# Substitutions in a minibinder against a Pseudomonadota protein-tyrosine-phosphatase

The target is a protein-tyrosine-phosphatase from Pseudomonadota, possibly one domain of it.

Target sequence: MTNHTINAHPHDFLPLNSQGAGLILTPCPGSKGVEPGTALVQLKAAGADAVITLMPDAEMASNAVSNLADLCSRIGLQWFHLPIEDEHAPEEEFAVAWSALRPAVHQLLDTDKRVVIHCKGGSGRTGLMAAQILVERGWSVDEATAVVKGMRPNALSLGVHQDYLARLPACLPGDSDAV

Starting minibinder: RLREVLPNIRLADFERDGRPYKALIFLRTDGTWRLNIPDSDGGPSIEDFPTAEEAERHLEEFIARQ

Here is the predicted structure of the unmutated complex.
Amino acid sequence: MTNHTINAHPHDFLPLNSQGAGLILTPCPGSKGVEPGTALVQLKAAGADAVITLMPDAEMASNAVSNLADLCSRIGLQWFHLPIEDEHAPEEEFAVAWSALRPAVHQLLDTDKRVVIHCKGGSGRTGLMAAQILVERGWSVDEATAVVKGMRPNALSLGVHQDYLARLPACLPGDSDAV
Amino acid sequence: RLREVLPNIRLADFERDGRPYKALIFLRTDGTWRLNIPDSDGGPSIEDFPTAEEAERHLEEFIARQ
Repeated sequence: MTNHTINAHPHDFLPLNSQGAGLILTPCPGSKGVEPGTALVQLKAAGADAVITLMPDAEMASNAVSNLADLCSRIGLQWFHLPIEDEHAPEEEFAVAWSALRPAVHQLLDTDKRVVIHCKGGSGRTGLMAAQILVERGWSVDEATAVVKGMRPNALSLGVHQDYLARLPACLPGDSDAV
Repeated sequence: RLREVLPNIRLADFERDGRPYKALIFLRTDGTWRLNIPDSDGGPSIEDFPTAEEAERHLEEFIARQ
């Protein structure tokens, strides 16, 4: 007797424009009964162009996914490492990494690409990262929170995550000086 | 007041017991429309509808009872 349920790595899609740009929110590849490489192939088939991993190196090792960078490279997914300790607000390691990588991530979204965001469970740190990207793209914290929690009900439940979002600077619309 | 903040993602502001809340309606990948109404006393109310219009009607009825 065949299994009625197809083994697919679960994910949610948050569209950011009508041209296909968006965020794919998902638990750690491998954590839901689909092998890490297979899960990444499925995410690419869902339109992913890049992957943000929010798990620190030690947590990746504990979940047998230390090879995510290599797997992404072989599949043709760009990989970004933005570690956030579980149950913590983003700290200095994240801030340094995000300062360096933020322009590339927003450029992917500006060119109608899809970016996967995952932590271990795909809700807490993943939702925080999604909300931060929305705020950086001009959203109010209240609206970013409402959208992210509406899609991932367990997201943004920690006070330290809520406080972190409230401290983010308002994003100004870009002005460009023609030279 | 229901507004589309992103493609196929709509927010509505409402009050319950004098407190502000935001409800979300969004299109899922399976083609159904999800209504998520936050609740301060329990988990959120989540219902799925075949059309956005049905989700909106249910939200309007919920808000009218507050």

Each effect below reflects how a computer model rates a predicted complex, so neither the structures nor the outcomes are measured.

## P7Q

The first template is the starting design, where Pro7, in the loop between the binder's first two strands, rests against the target's Asn17 and Ser18. With glutamine there, the design is far less likely to bind, by the model, and is set aside.

The variant cannot be placed reliably on the target. Proline restricts the backbone and offers a compact ring, so a flexible, polar replacement probably costs both the loop's shape and its fit.

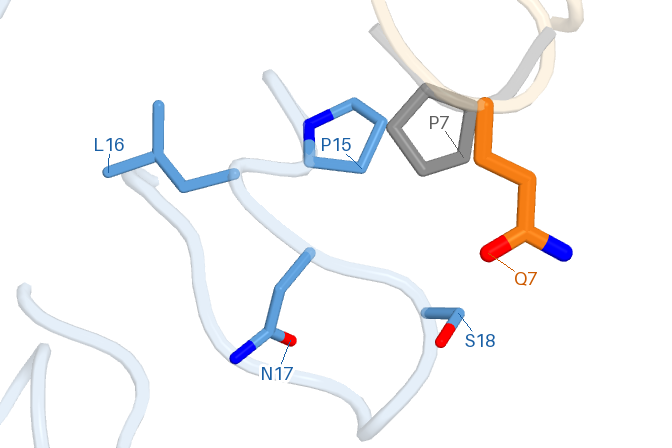
P7Q near the target's Pro15, Leu16, Asn17 and Ser18, with the old side chain in gray, the new one in orange and target residues in blue. Throughout, dashed lines are the polar contacts of just the one model drawn; the text counts only contacts that most of the models share.

## V5F

Val5, on the binder's first strand, lies against the target's Trp139. The phenylalanine variant scores below the template, so valine stays.

Its position on the target is uncertain. Aromatic rings can pair well with tryptophan, but this spot may only have room for something smaller.

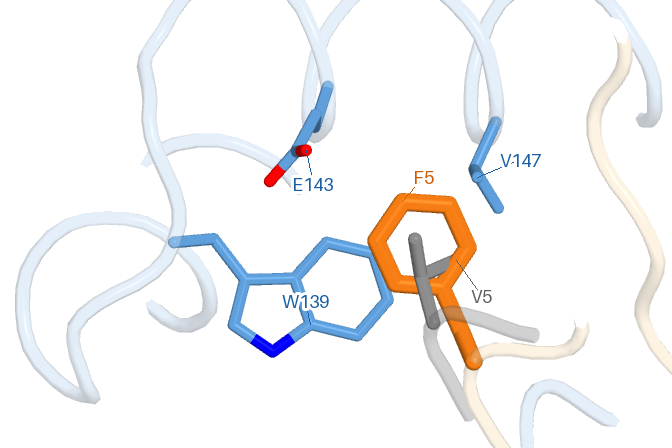
V5F with the target's Trp139, Glu143 and Val147.

## L6F and L11E

The binder's Leu6, on the first strand, touches the target's Leu16 and Trp139, while Leu11, on the second, lies against the target's Glu143 and Val147. Replacing both gives a much poorer predicted binder, and neither substitution is kept.

No dependable binding mode emerges. Phenylalanine may crowd its neighbors, and glutamate would put a negative charge beside a target carboxylate and a nonpolar valine. Either could account for the loss.

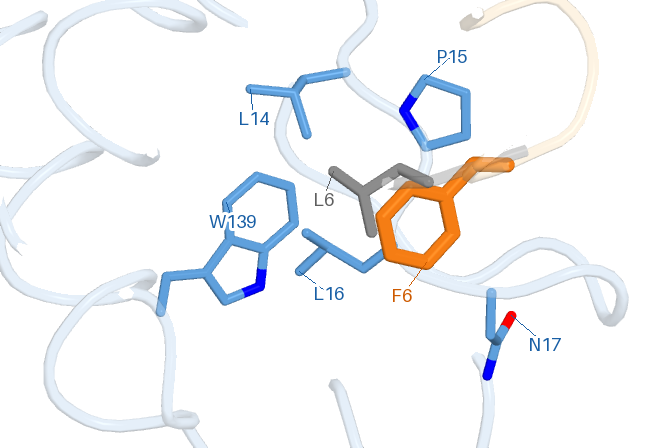
L6F amid the target's Leu14, Pro15, Leu16, Asn17 and Trp139.

## E15V

Glu15 is on the binder's second strand and has no consistent contact with the target. Valine here scores above the template, and this variant becomes the new template.

Val15 has no lasting contact either, so the interface offers no explanation. Valine favors strands and may steady the sheet, while removing a negative charge could suit a site containing the target's Asp142 and Glu143.

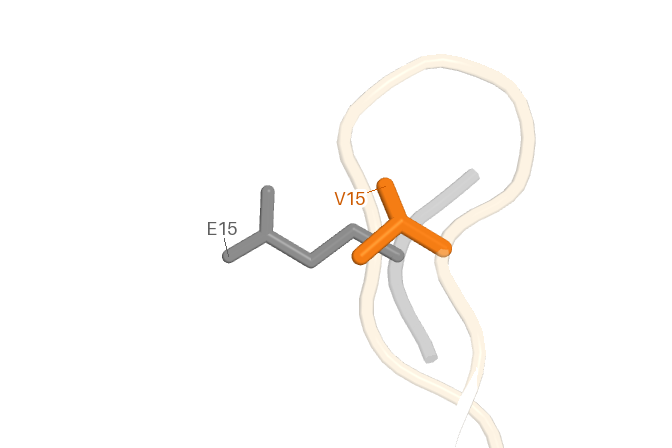
E15V, with no target residue close enough to be drawn.

## L6V and T29H

This variant shortens the binder's Leu6, which touches the target's Leu16 and Trp139, and replaces loop residue Thr29, which only grazes the target's His11 and Phe13. The pair scores far below the template and is dropped.

The model finds no convincing arrangement of the two proteins. Valine may fall short of the surface leucine reaches, but the histidine could also be responsible.

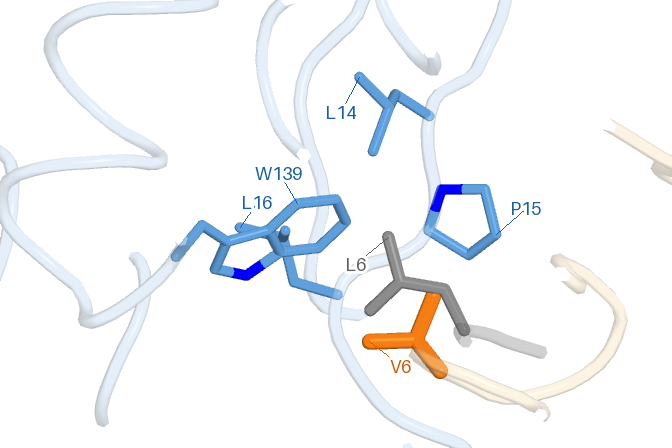
L6V with the target's Leu14, Pro15, Leu16 and Trp139.

## T29I

Here the binder's Thr29, at the fringe of the target's His11 and Phe13, is replaced on its own. The result is a poorer predicted binder, and the template keeps threonine.

Ile29 does pack against the target's His11, so an added contact need not be an improvement. Threonine's hydroxyl may suit this loop better than a purely nonpolar group, though the contacts do not show why.

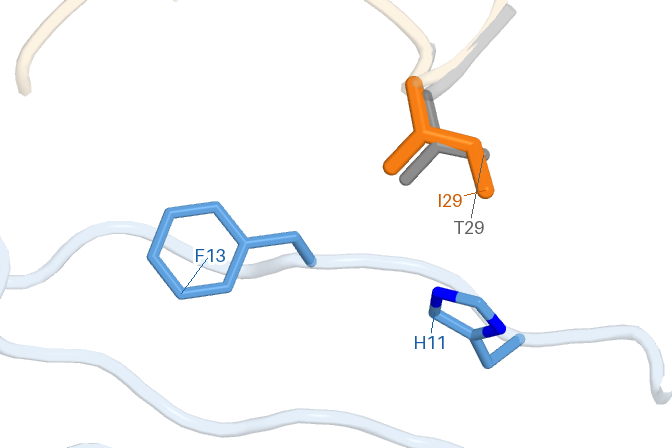
T29I beside the target's His11 and Phe13.

## L24F

From the binder's third strand, Leu24 meets Val147 and Gly150 on a target helix. By the model, phenylalanine makes the design much less likely to bind, and it is not carried forward.

The docking becomes unreliable. Glycine lets a partner come close to the helix backbone, and a larger, rigid ring may prevent that approach.

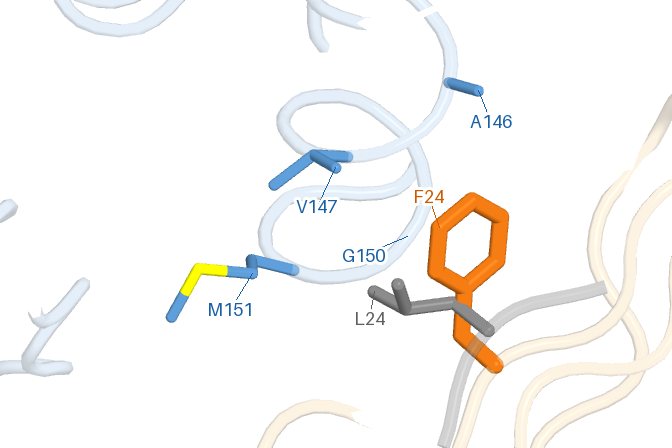
L24F with the target's Ala146, Val147, Gly150 and Met151.

## P7F

In the current template, the binder's Pro7 contacts the target's Pro15 as well as Asn17 and Ser18. The phenylalanine variant scores well below the template, by a large margin, leaving proline in place.

Again the binder has no well-defined position. A polar and an aromatic replacement have now both fared badly, which points to proline's backbone constraint or compact size more than to polarity.

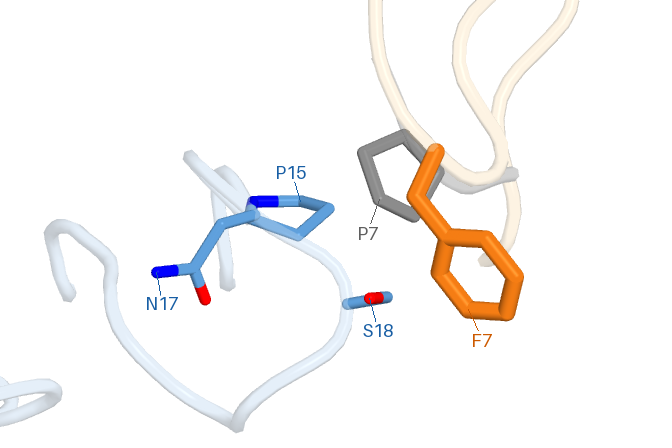
P7F next to the target's Pro15, Asn17 and Ser18.

## I9V

Ile9, on the binder's second strand, sits among the target's Leu14, Pro15, Val147 and Met151. Trimming it by one methyl group yields a better predicted binder, which takes over as the template.

Val9 keeps the contacts with the target's Pro15 and Val147 and gives up the other two, while the binder's Leu6 now reaches the target's Leu14. The smaller side chain may let the neighboring strands settle more comfortably onto this hydrophobic patch.

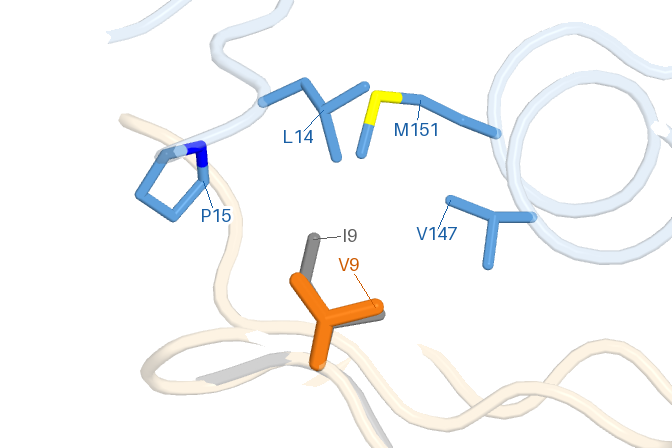
I9V among the target's Leu14, Pro15, Val147 and Met151.

## V9F and K22R

The binder's Val9 touches the target's Pro15 and Val147. Lys22, on its third strand, forms a salt bridge with the target's Asp142 and rests on Ala146. With both replaced, the design is far less likely to bind, by the model, and the template stands.

There is no trustworthy complex to inspect. A ring could overfill a position where valine outdoes isoleucine, but this variant cannot separate that from the effect of arginine.

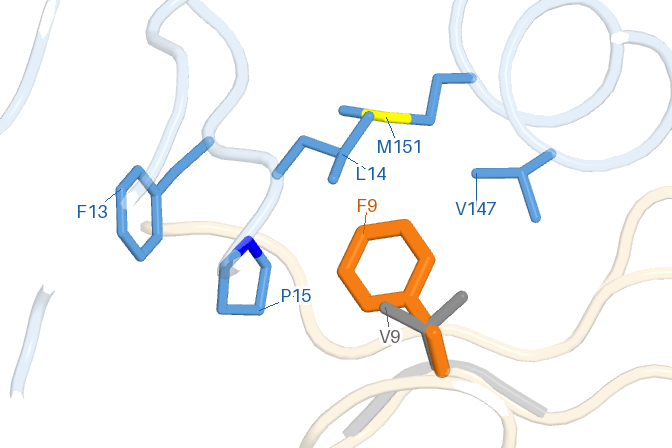
V9F with the target's Phe13, Leu14, Pro15, Val147 and Met151.

## K22R

Now the only change is to the binder's Lys22, the partner of the target's Asp142 and Ala146. This too is a far poorer predicted binder and is discarded.

The model again cannot settle on a placement. Arginine keeps the charge, so its longer reach or broad guanidinium group is the likelier problem. Since K22R alone causes a large loss, the previous variant says little about V9F.

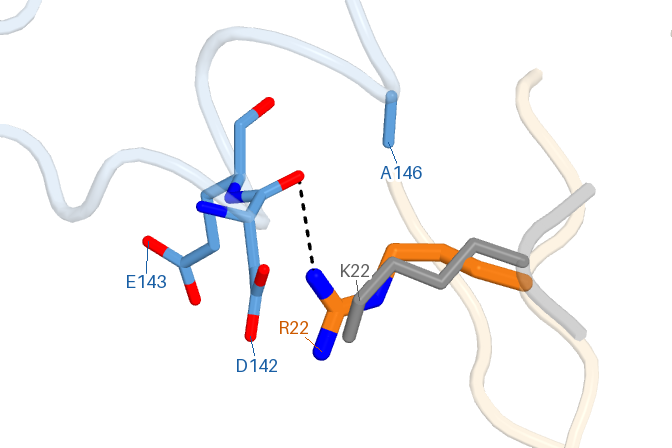
K22R near the target's Asp142, Glu143 and Ala146.

## R3Y

Arg3, on the binder's first strand, makes a salt bridge with the target's Glu143. Tyrosine drops the design far below the template, so arginine remains.

No reliable pose is predicted. Tyrosine can donate a hydrogen bond, but it probably cannot replace a charged group able to engage both oxygens of a carboxylate.

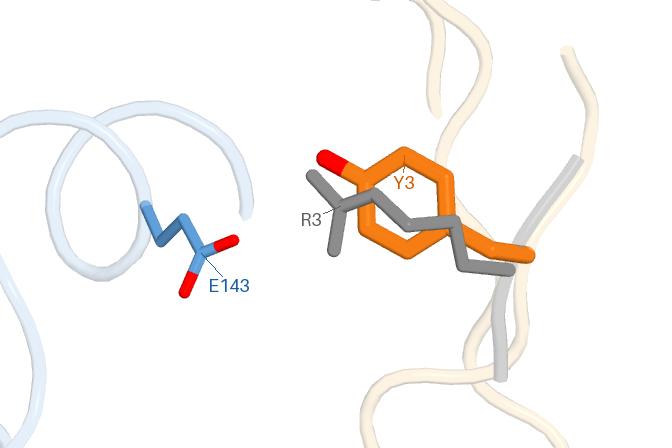
R3Y with the target's Glu143.

## R10A

Arg10 lies on the binder's second strand, between interface residues Val9 and Leu11, without persistently touching the target. The alanine variant is more likely to bind, by the model, and becomes the template.

Ala10 also stays clear of the target, so the contacts leave the gain unexplained. Side chains alternate faces along a strand, and this one may act through the binder's own fold.

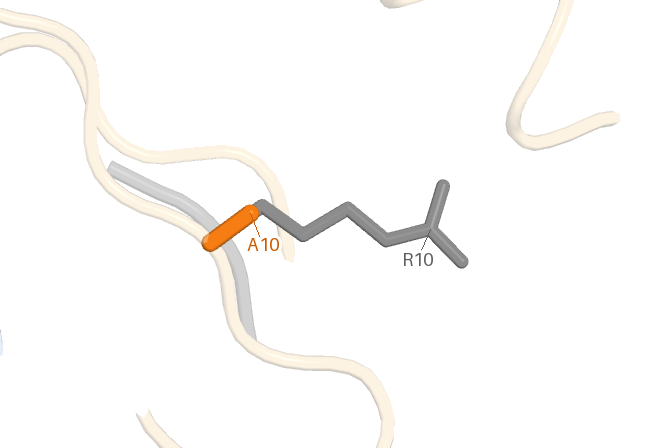
R10A, with no target residue near enough to be shown.

## R3K

This substitution exchanges the binder's Arg3, paired with the target's Glu143, for the other strongly basic residue. It scores far below the template and is not retained.

Lys3 still forms the salt bridge, so the contacts alone do not account for the drop. Taken with R3Y, the result suggests that arginine's reach and two-pronged hydrogen bonding matter beyond its charge.

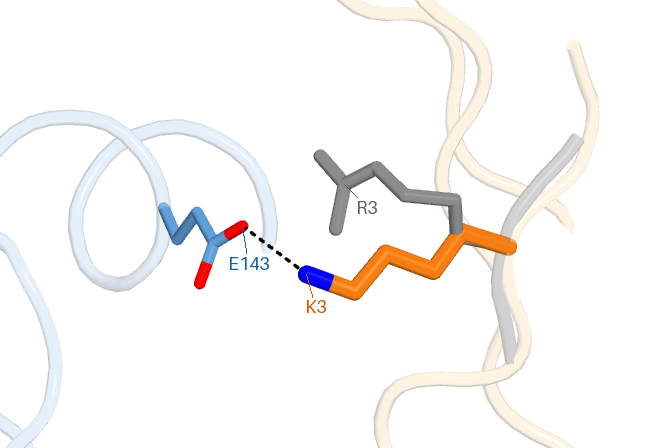
R3K beside the target's Glu143.

## L6I

The binder's Leu6, now in contact with the target's Leu14, Leu16 and Trp139, is swapped for its isomer. The outcome is a much poorer predicted binder, so leucine stays.

The modelled complex is too uncertain to read. Isoleucine has the same volume and similar hydrophobicity but branches nearer the backbone, which suggests that this site selects for shape.

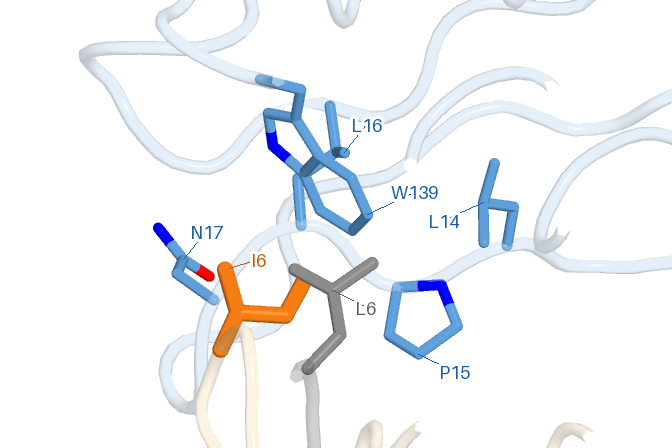
L6I with the target's Leu14, Pro15, Leu16, Asn17 and Trp139.

## L6R

Arginine replaces the binder's Leu6 against the same target residues, Leu14, Leu16 and Trp139. By the model, binding becomes far less likely, and the template is unchanged.

No clear binding mode survives. Burying a charge among nonpolar groups is costly, and every variant that alters this position does badly, consistent with a close fit to leucine.

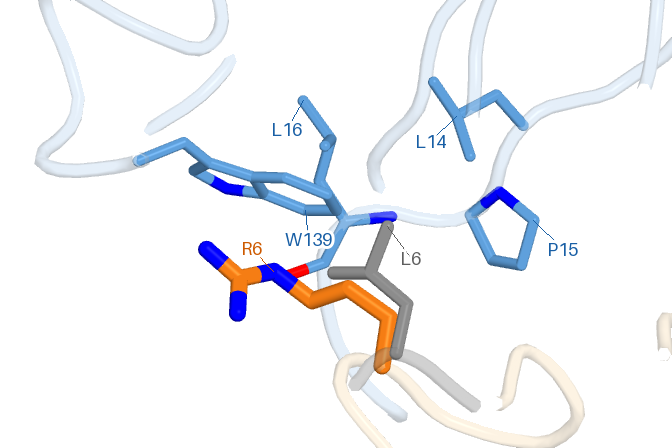
L6R among the target's Leu14, Pro15, Leu16 and Trp139.

## I46T

Ile46, on the binder's fifth strand, just brushes the target's Pro153. With threonine, the design scores far below the template and is left behind.

Thr46 keeps that marginal contact, but the hydrogen bond from the binder's Asn36, on the fourth strand, to the backbone of the target's Gly150 disappears. Isoleucine may provide nonpolar support that holds this part of the sheet in position.

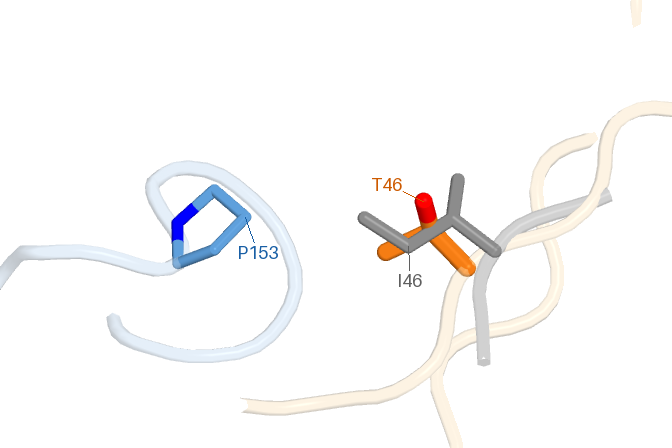
I46T near the target's Pro153.

## L2I and S45T

Neither the binder's Leu2, just ahead of the first strand, nor its Ser45, on the fifth, keeps up a contact with the target. Together the substitutions give a better predicted binder, and both are carried forward.

The new residues make no regular target contacts either. Both are beta-branched and favor an extended backbone, which may firm up the sheet, but their contributions cannot be separated.

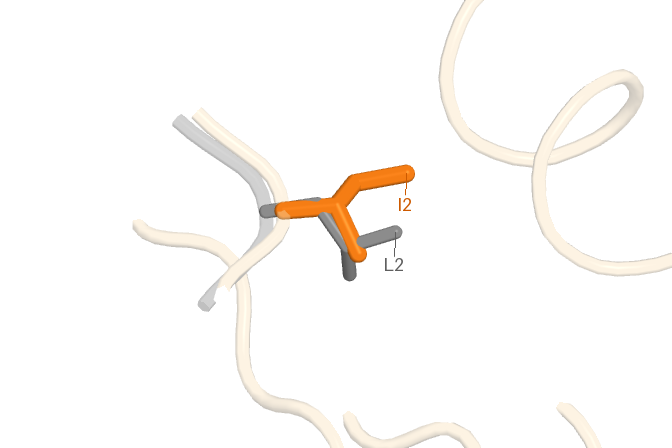
L2I, with no target residue within drawing range.

## The resulting design

The best design carries L2I, I9V, R10A, E15V and S45T. It scores far above the starting design, and its predicted interface is confident.

Final sequence: RIREVLPNVALADFVRDGRPYKALIFLRTDGTWRLNIPDSDGGPTIEDFPTAEEAERHLEEFIARQ

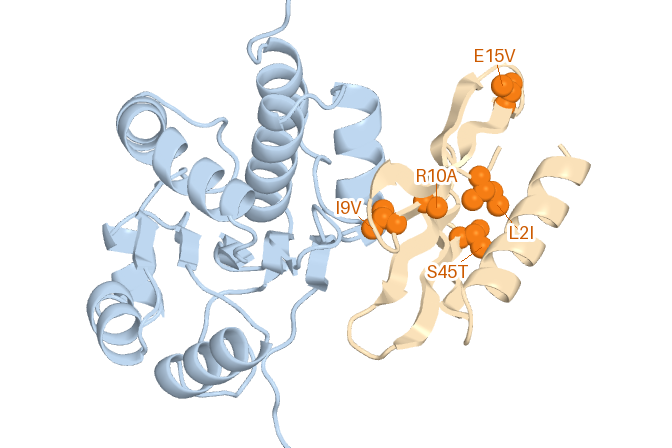
The whole final complex, with the target in pale blue, the binder in pale orange and side chains that differ from the start as orange spheres.

## What this target wants from a binder

The predictions favor a sheet presenting closely fitted, mostly aliphatic side chains. The binder's Val5 meets the target's Trp139, Leu6 fits against Leu14, Leu16 and Trp139, and Pro7 lies along Pro15, Asn17 and Ser18. Position 9 does better with valine than isoleucine against the target's Pro15 and Val147. The binder's Leu11, Leu24 and Phe26 cover the target helix from Glu143 to Met151, although Leu11 is never changed alone and Phe26 is untested.

Among polar contacts, the model prefers arginine at binder position 3, paired with the target's Glu143, and lysine at 22, beside Asp142 and Ala146, even though that lysine's salt bridge is absent from the final complex. The hydrogen bond from the binder's Asn36 to the target's Gly150 backbone also looks worth preserving, along with the Ile46 that may support it.

The predictions argue against aromatic rings at binder positions 3, 5, 7 and 24, isoleucine at 29, and seemingly conservative swaps such as L6I, R3K and K22R. Apart from a small trim at position 9, the favored changes lie at residues without steady target contacts, and most bring in strand-favoring side chains.